# A nanobody against a phosphotransferase IIA component, substitution by substitution

Our starting design was a 119-residue nanobody that sat with all three CDR loops against a helical surface of its target, the cellobiose-specific phosphotransferase system component IIA from the Terrabacteria group. Every structure and binding effect described here was computed, not measured.

Target sequence: MEEWNSSAEIIAMSLIANSGAARSLAFEALKKAKLAEFDAAKELMDGANSVILKAHHSQTELLQEEAQGNGHQLSILLVHAQDHFMTSLLAIDLITEMIELYSNREGERQ

Starting design: EVQLVESGGGLVQAGGSLRLSCAASGFTVSYRAMGWYRQAPGKQRVVVASINMFGEINYANSVKGRFTISRDNAKNTVYLQMNSLKPEDTAVYYCARLLGLLGDGPDSWGQGTQVTVSS

The two are predicted to dock like this:
Amino acid sequence: MEEWNSSAEIIAMSLIANSGAARSLAFEALKKAKLAEFDAAKELMDGANSVILKAHHSQTELLQEEAQGNGHQLSILLVHAQDHFMTSLLAIDLITEMIELYSNREGERQ
Amino acid sequence: EVQLVESGGGLVQAGGSLRLSCAASGFTVSYRAMGWYRQAPGKQRVVVASINMFGEINYANSVKGRFTISRDNAKNTVYLQMNSLKPEDTAVYYCARLLGLLGDGPDSWGQGTQVTVSS
């Protein structure tokens, strides 16, 4: 029971939540880019980037927590949190390129 | 439109210092990985320093301890502070935007600024 309220658990849950929120904002931005609403897409991507910075901070705190006394124990929660973070990073990278592709296609159609 | 404009190059004596600036437009510097590259005459363009979205910095071994990359997010600008310059540092220096948040190679370039270090 007390392990469920540990600092590491709280940080890992924050990492998961921020990673998911960043990914959701990026997909919203892609939807806007598909409609040629590139200013709105930029605002949403700026939001996604801001949130993924928070997720990175949580990842750093999580690693420091493990190093301070828990660095040799595996945690299923930690693995799950890393999966959310890394997949959200990749989604943001790919969506950023997709939005640039849509923007380039719009310029060609003019 | 992505634009990168370098400034601050010039002629300097060995042991001197220069600060290069790269003003960016068309994207937000703090949300991208950025780098400085250099190209000496007859040589390939090579990375000197990089900084990714998360503030993680890498330097070429030849410049560690002498060069410092930094950014000013309010001015949307990346800097390269070059101290203890050597004639071997003579090159055209290029600012680059890199692919991805971690920096997976150059995607856009500035036009470059000449740095010449005399003995």

Numbering ran sequentially along each chain, without an antibody scheme. In CDR1, Tyr31 rested against the target's Asp46 and Asn49. In CDR2, Met53 met target Asn49 and Leu53, while Phe54 lay across target Leu53, His56 and Leu89. In CDR3, Arg97 formed a salt bridge with target Glu100, Leu101 contacted target Ile92 and Asp93, and Asp107 sat near the like charges of target Glu97 and Glu100.

## Leu102→Tyr

The first step, Leu102→Tyr in CDR3, was predicted to be tolerated, with binding about unchanged. The leucine had no stable contact with the target, whereas the tyrosine reached target Leu89. That added contact brought no clear benefit, so the starting sequence remained the working design.

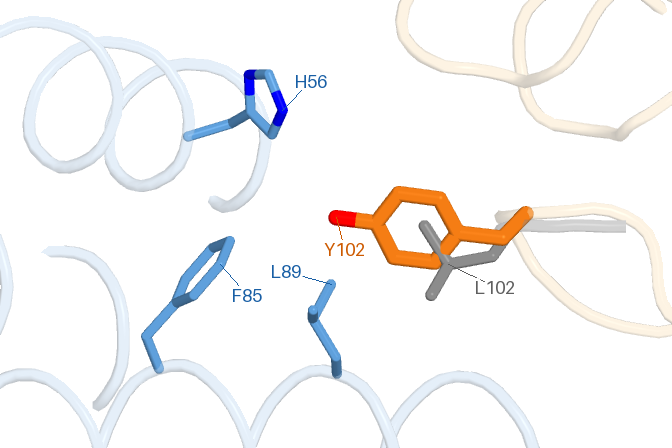
Leu102→Tyr near target His56, Phe85 and Leu89, with the old side chain gray, the new one orange and target residues blue. Here and below, any dashes link polar atoms that lie close in one sampled model; the description keeps to bonds found in a majority of the models.

## Tyr31→Leu

Tyr31→Leu, in CDR1, was predicted to weaken binding. The tyrosine had leaned on target Asp46 and Asn49, but the leucine could not be placed reliably. A shorter, purely aliphatic side chain may have suited this polar patch less well, and tyrosine stayed.

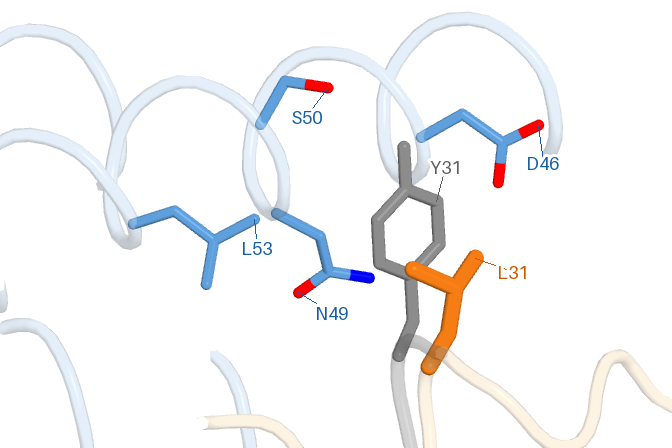
Tyr31→Leu beside target Asp46, Asn49, Ser50 and Leu53.

## Leu101→His

With Leu101→His in CDR3, the nanobody was predicted to bind more tightly. Leucine had touched target Ile92 and made a backbone hydrogen bond to Asp93. Histidine kept both, added hydrogen bonds to target Asn49 and Asp93, and nestled against Leu89 and Asp93. Its ring probably helped by satisfying polar partners that leucine could not. His101 entered the working design.

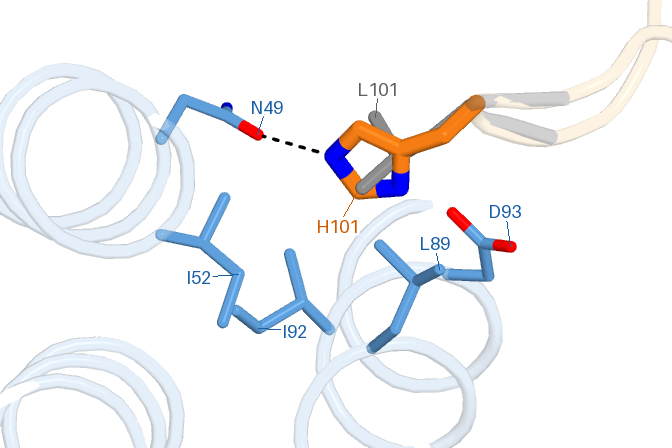
Leu101→His among target Asn49, Ile52, Leu89, Ile92 and Asp93.

## Thr28→Pro + Phe54→Asp

The pair Thr28→Pro + Phe54→Asp underperformed severely in silico and was dropped. Thr28 in CDR1 had grazed target Lys42 and Asp46, and Phe54 had covered target Leu53, His56 and Leu89. Neither replacement had a well-defined position. Putting a carboxylate between leucines was plausibly costly, but this step could not separate that from the proline's effect.

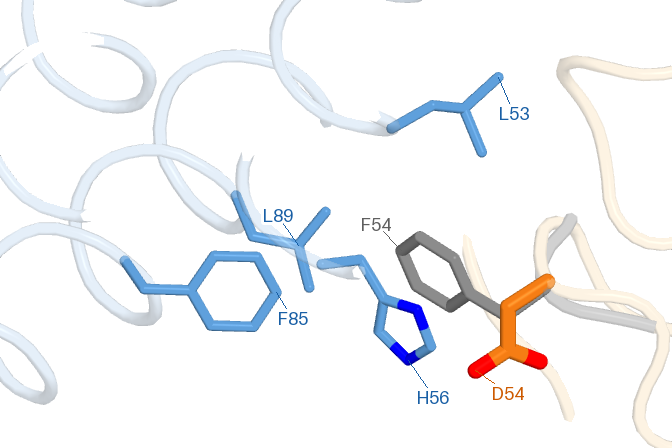
Phe54→Asp laid onto the earlier design's pose, with target Leu53, His56, Phe85 and Leu89.

## Met53→Gly

Met53→Gly, in CDR2, was predicted to strengthen binding greatly. Methionine had by now been touching target Asn49, Ile52 and Leu53, and glycine made no lasting contact, so we need to look elsewhere. Binder Glu56 gained a hydrogen bond to target His56, and binder Leu102 settled against target Leu89. Meanwhile, binder Arg32 lost a salt bridge to target Glu100, and His101 left target Ile92.

Removing bulk, or freeing the backbone, may have let the loops seat better. Gly53 was carried forward.

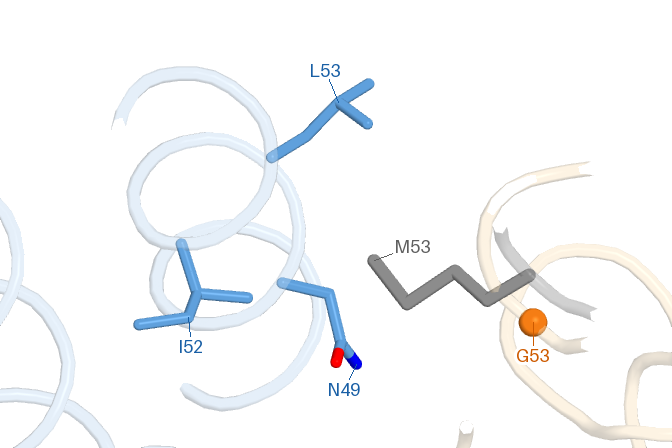
Met53→Gly facing target Asn49, Ile52 and Leu53.

## Phe54→Gln

One residue along, Phe54→Gln was predicted to be highly damaging. The phenyl ring had spanned target Leu53, His56 and Leu89, while the glutamine's placement was uncertain. A flexible, polar amide was presumably a poor match for that largely hydrophobic surface, and it was not kept.

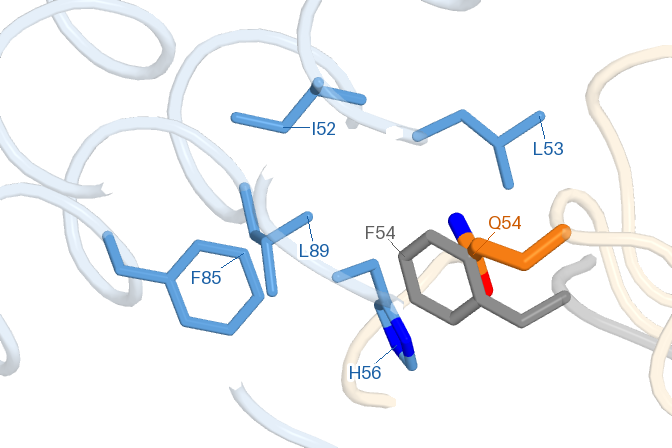
Phe54→Gln with target Ile52, Leu53, His56, Phe85 and Leu89.

## Phe54→Tyr

The Phe54→Tyr variant was predicted to bind much more weakly. Tyrosine held on to target Leu53 and His56 but lost Leu89. The chemical difference was a single hydroxyl, which suggested that the site had little room, or no polar partner, at the ring's tip. Phenylalanine stayed.

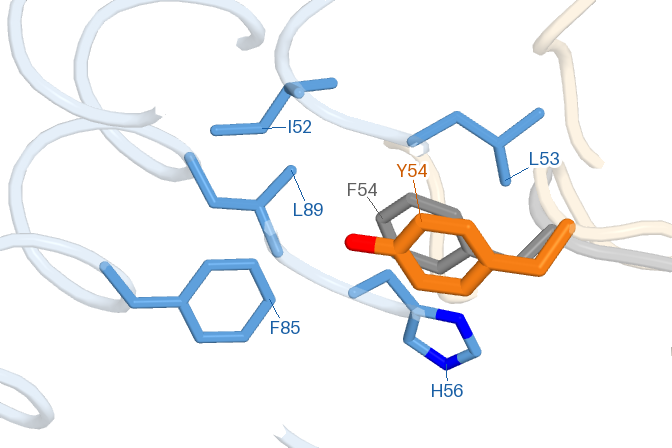
Phe54→Tyr against target Ile52, Leu53, His56, Phe85 and Leu89.

## Glu56→Asp

Glu56→Asp, in CDR2, performed about level with the working design in silico and was not adopted. Glutamate had hydrogen-bonded to the target's His56, which the shorter aspartate only brushed. That bond therefore seemed to contribute little on its own.

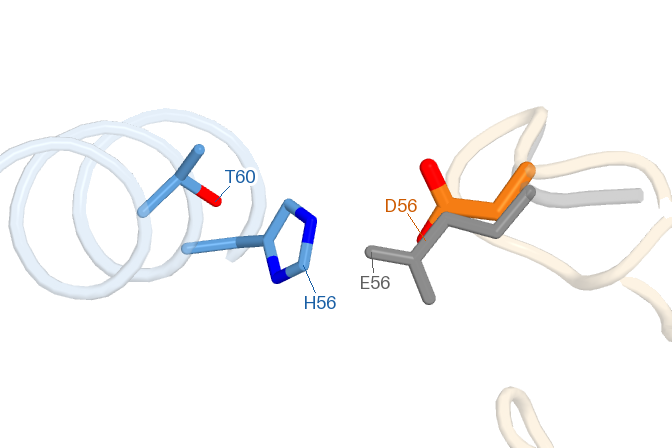
The binder's Glu56→Asp near target His56 and Thr60.

## Phe54→Asn

Phe54→Asn was predicted to weaken binding sharply and was discarded. The ring's contacts with target Leu53, His56 and Leu89 gave way to an asparagine with no dependable placement. Small and polar, it probably could not cover the two leucines.

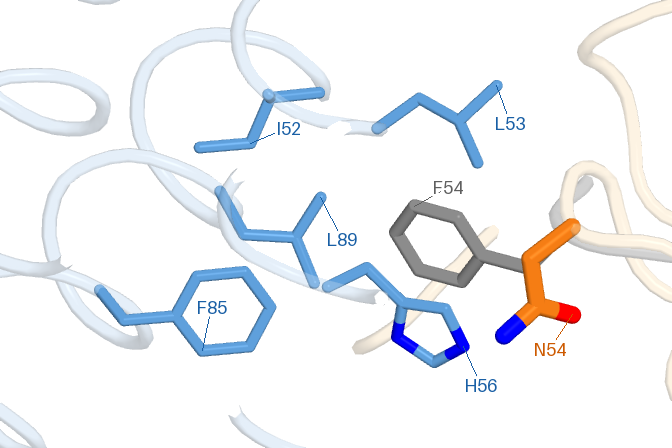
Phe54→Asn laid onto the earlier design's pose, with target Ile52, Leu53, His56, Phe85 and Leu89.

## Phe54→Trp

Phe54→Trp underperformed in silico, though less severely than the preceding substitutions at this position. Tryptophan retained target Leu53, His56 and Leu89 and also reached Ile52 and Phe85. The contacts alone did not explain the decline, although the larger ring may have fitted awkwardly. The working design was unchanged.

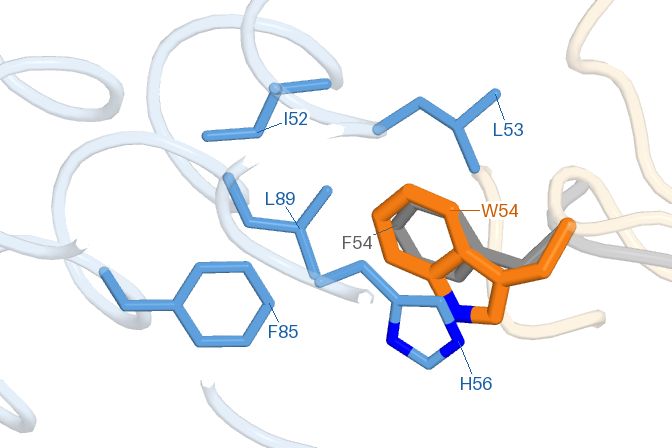
Phe54→Trp among target Ile52, Leu53, His56, Phe85 and Leu89.

## Phe54→Leu + Asp107→Ser

Together, Phe54→Leu + Asp107→Ser were predicted to be very damaging. Leucine met target His56 and Leu89 but gave up Leu53. In CDR3, serine removed a negative charge near target Glu97 and Glu100 and made no persistent contact. Any relief from repulsion was apparently outweighed, and neither substitution was kept.

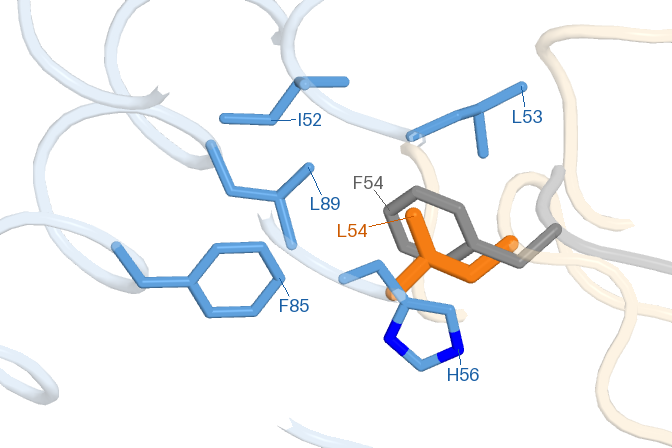
Phe54→Leu from the paired substitution, with target Ile52, Leu53, His56, Phe85 and Leu89.

## Phe54→Leu

On its own, Phe54→Leu was also predicted to weaken binding greatly. Here leucine kept only target His56, losing Leu53 and Leu89, and a regained salt bridge from binder Arg32 to target Glu100 did not compensate. Hydrophobicity alone appeared insufficient without the ring's flat face and reach, so phenylalanine remained.

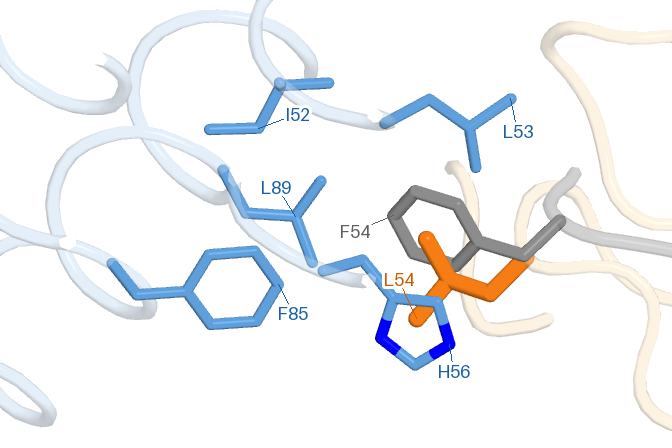
Phe54→Leu alone, with target Ile52, Leu53, His56, Phe85 and Leu89.

## Tyr31→Lys + Leu102→Met

With Tyr31→Lys + Leu102→Met, the design was predicted to bind far more weakly. Tyr31 had rested on target Asn49, whereas lysine merely skimmed target Leu53. Methionine preserved Leu102's contact with target Leu89. This pointed toward position 31, although neither substitution was tested alone. Both were set aside.

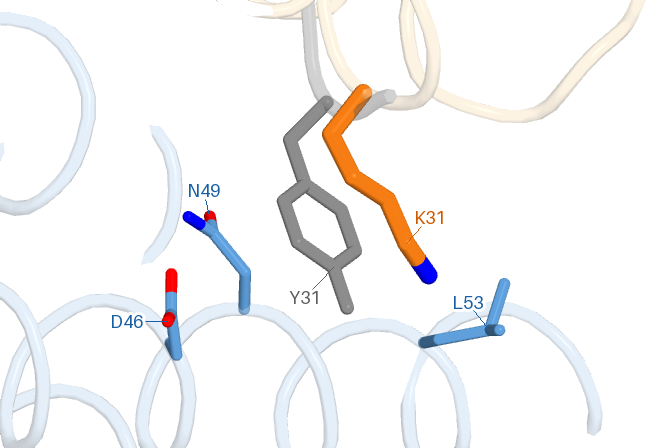
Tyr31→Lys beside target Asp46, Asn49 and Leu53.

## Tyr31→Leu

Tyr31→Leu, now alongside Gly53 and His101, again underperformed in silico and was left out. This time leucine lay against target Asn49, just as tyrosine had, so no lost partner explained the result. The broad aromatic ring may simply have covered that amide better.

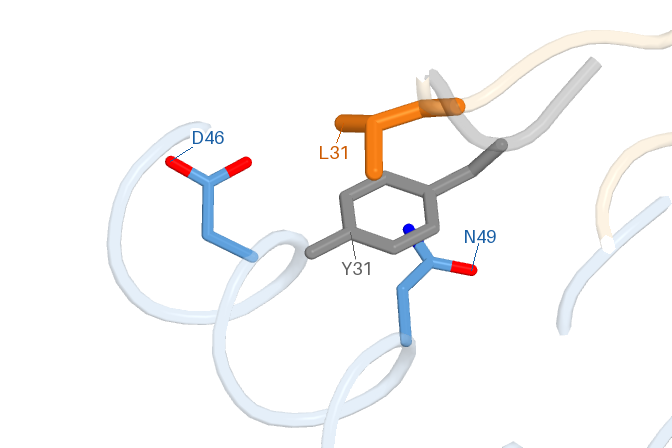
Tyr31→Leu with target Asp46 and Asn49.

## Leu99→Asn

In CDR3, Leu99→Asn was predicted to be tolerated, without clear gain or loss. Leucine had made only glancing contact with target Glu97, and asparagine had no consistent partner. The position looked peripheral to the interface, and the working design kept its leucine.

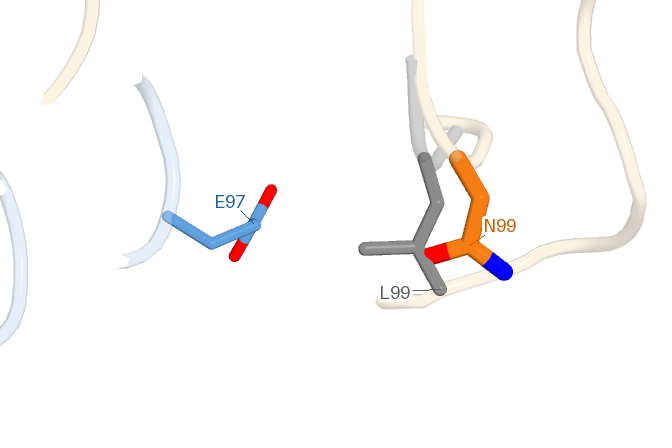
Leu99→Asn near target Glu97.

## Thr28→Glu + Leu102→Tyr

Thr28→Glu + Leu102→Tyr outperformed the working design in silico, and both were carried forward. Glutamate lay against target Lys42, which threonine had scarcely reached, while tyrosine took over leucine's contact with target Leu89.

Opposite charges may have helped at one site, and a broader ring at the other. Leu102→Tyr had been neutral earlier, but that was before Gly53 and His101, so we cannot assign the gain to either substitution.

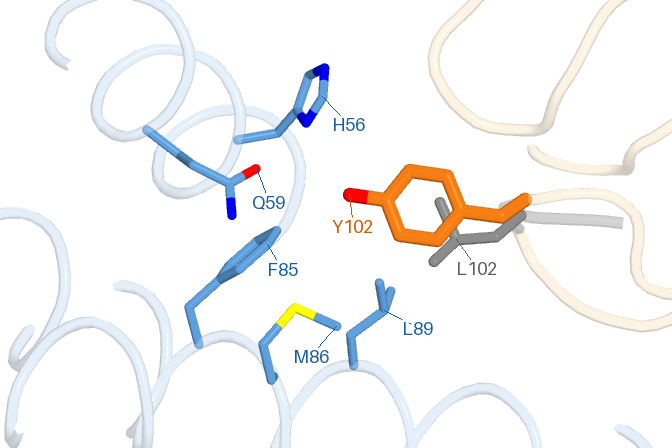
Leu102→Tyr among target His56, Gln59, Phe85, Met86 and Leu89.

## Arg97→Thr

Arg97→Thr, in CDR3, was predicted to be severely damaging. Arginine had formed a salt bridge with target Glu100, and the threonine could not be positioned with confidence. A short, neutral side chain probably lacked both the reach and the charge for this acidic patch. Arginine was retained.

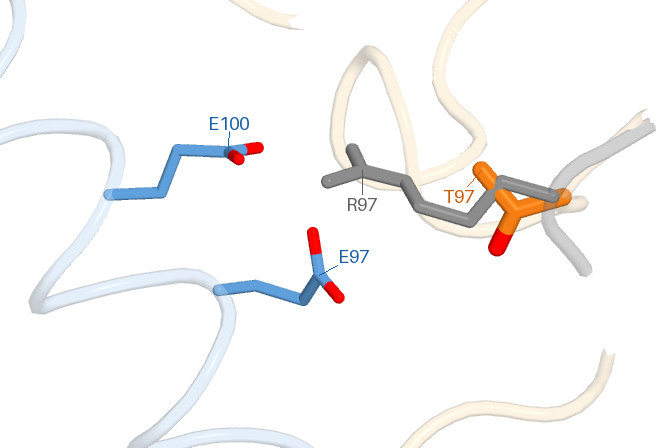
Arg97→Thr laid onto the earlier design's pose, with target Glu97 and Glu100.

## Phe54→Trp

In the updated working design, Phe54→Trp was once more predicted to weaken binding. Phenylalanine now contacted target Ile52, Leu53, His56 and Leu89. Tryptophan added target Phe85, and binder Asp107 no longer sat close to target Glu100. Both changes looked helpful, leaving the outcome unexplained by the contacts. The substitution was not kept.

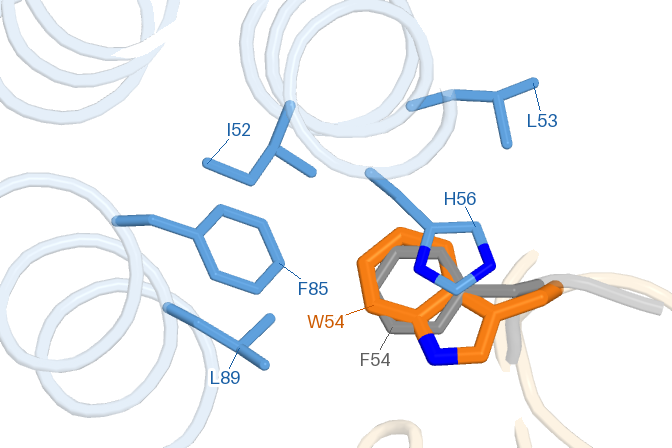
Phe54→Trp beside target Ile52, Leu53, His56, Phe85 and Leu89.

## Arg32→Glu

The CDR1 charge reversal Arg32→Glu underperformed by a wide margin in silico. Arginine had by this point formed a salt bridge with target Glu97, whereas the glutamate's position was unresolved. Attraction had probably turned into repulsion, and arginine stayed.

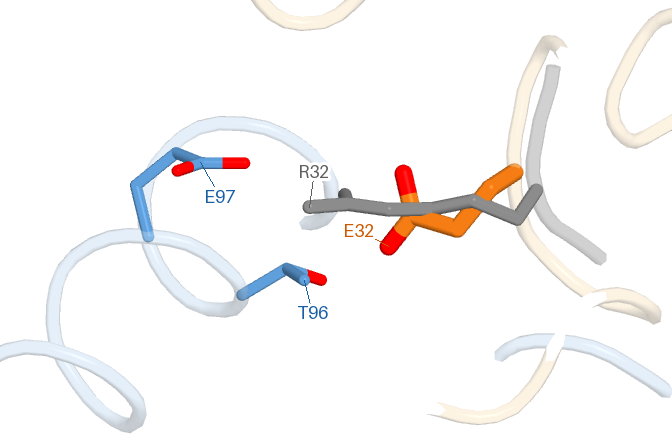
Arg32→Glu laid onto the earlier design's pose, with target Thr96 and Glu97.

## The final design: Thr28→Glu + Met53→Gly + Leu101→His + Leu102→Tyr

The best design of the series carried these four substitutions. It had a confidently modelled interface and was predicted to bind far more tightly than the start.

Final design: EVQLVESGGGLVQAGGSLRLSCAASGFEVSYRAMGWYRQAPGKQRVVVASINGFGEINYANSVKGRFTISRDNAKNTVYLQMNSLKPEDTAVYYCARLLGHYGDGPDSWGQGTQVTVSS

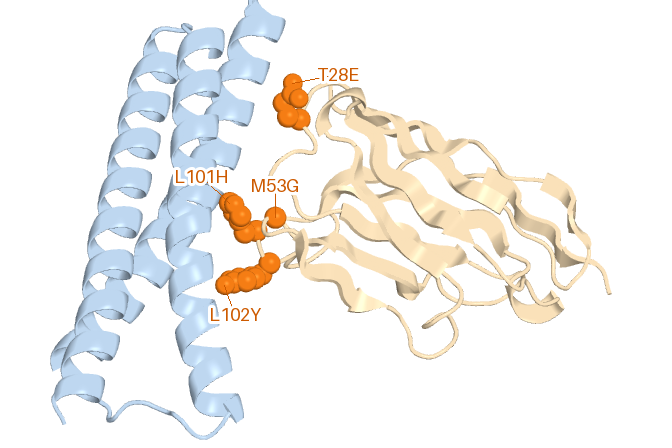
The whole final complex, with the target pale blue, the binder pale orange and side chains that differ from the start as orange spheres.

So what did this target want from a binder? The predictions favored phenylalanine at binder position 54, against target Ile52, Leu53, His56 and Leu89, with glycine rather than methionine beside it at 53. They favored histidine at 101, hydrogen-bonding to target Asn49 and Asp93, and tyrosine at 31, resting on target Asn49. Arginines at 32 and 97 suited the target's acidic Glu97 and Glu100, respectively.

Binder Glu28 and Tyr102 were predicted to be advantageous as a pair, while positions 56 and 99 each tolerated the one substitution tried. The changes to avoid, by these predictions, were removing or reversing the positive charges facing the acidic patch, giving up the ring at 31, and making position 54 more polar, smaller or bulkier, even when the replacement touched more of the target.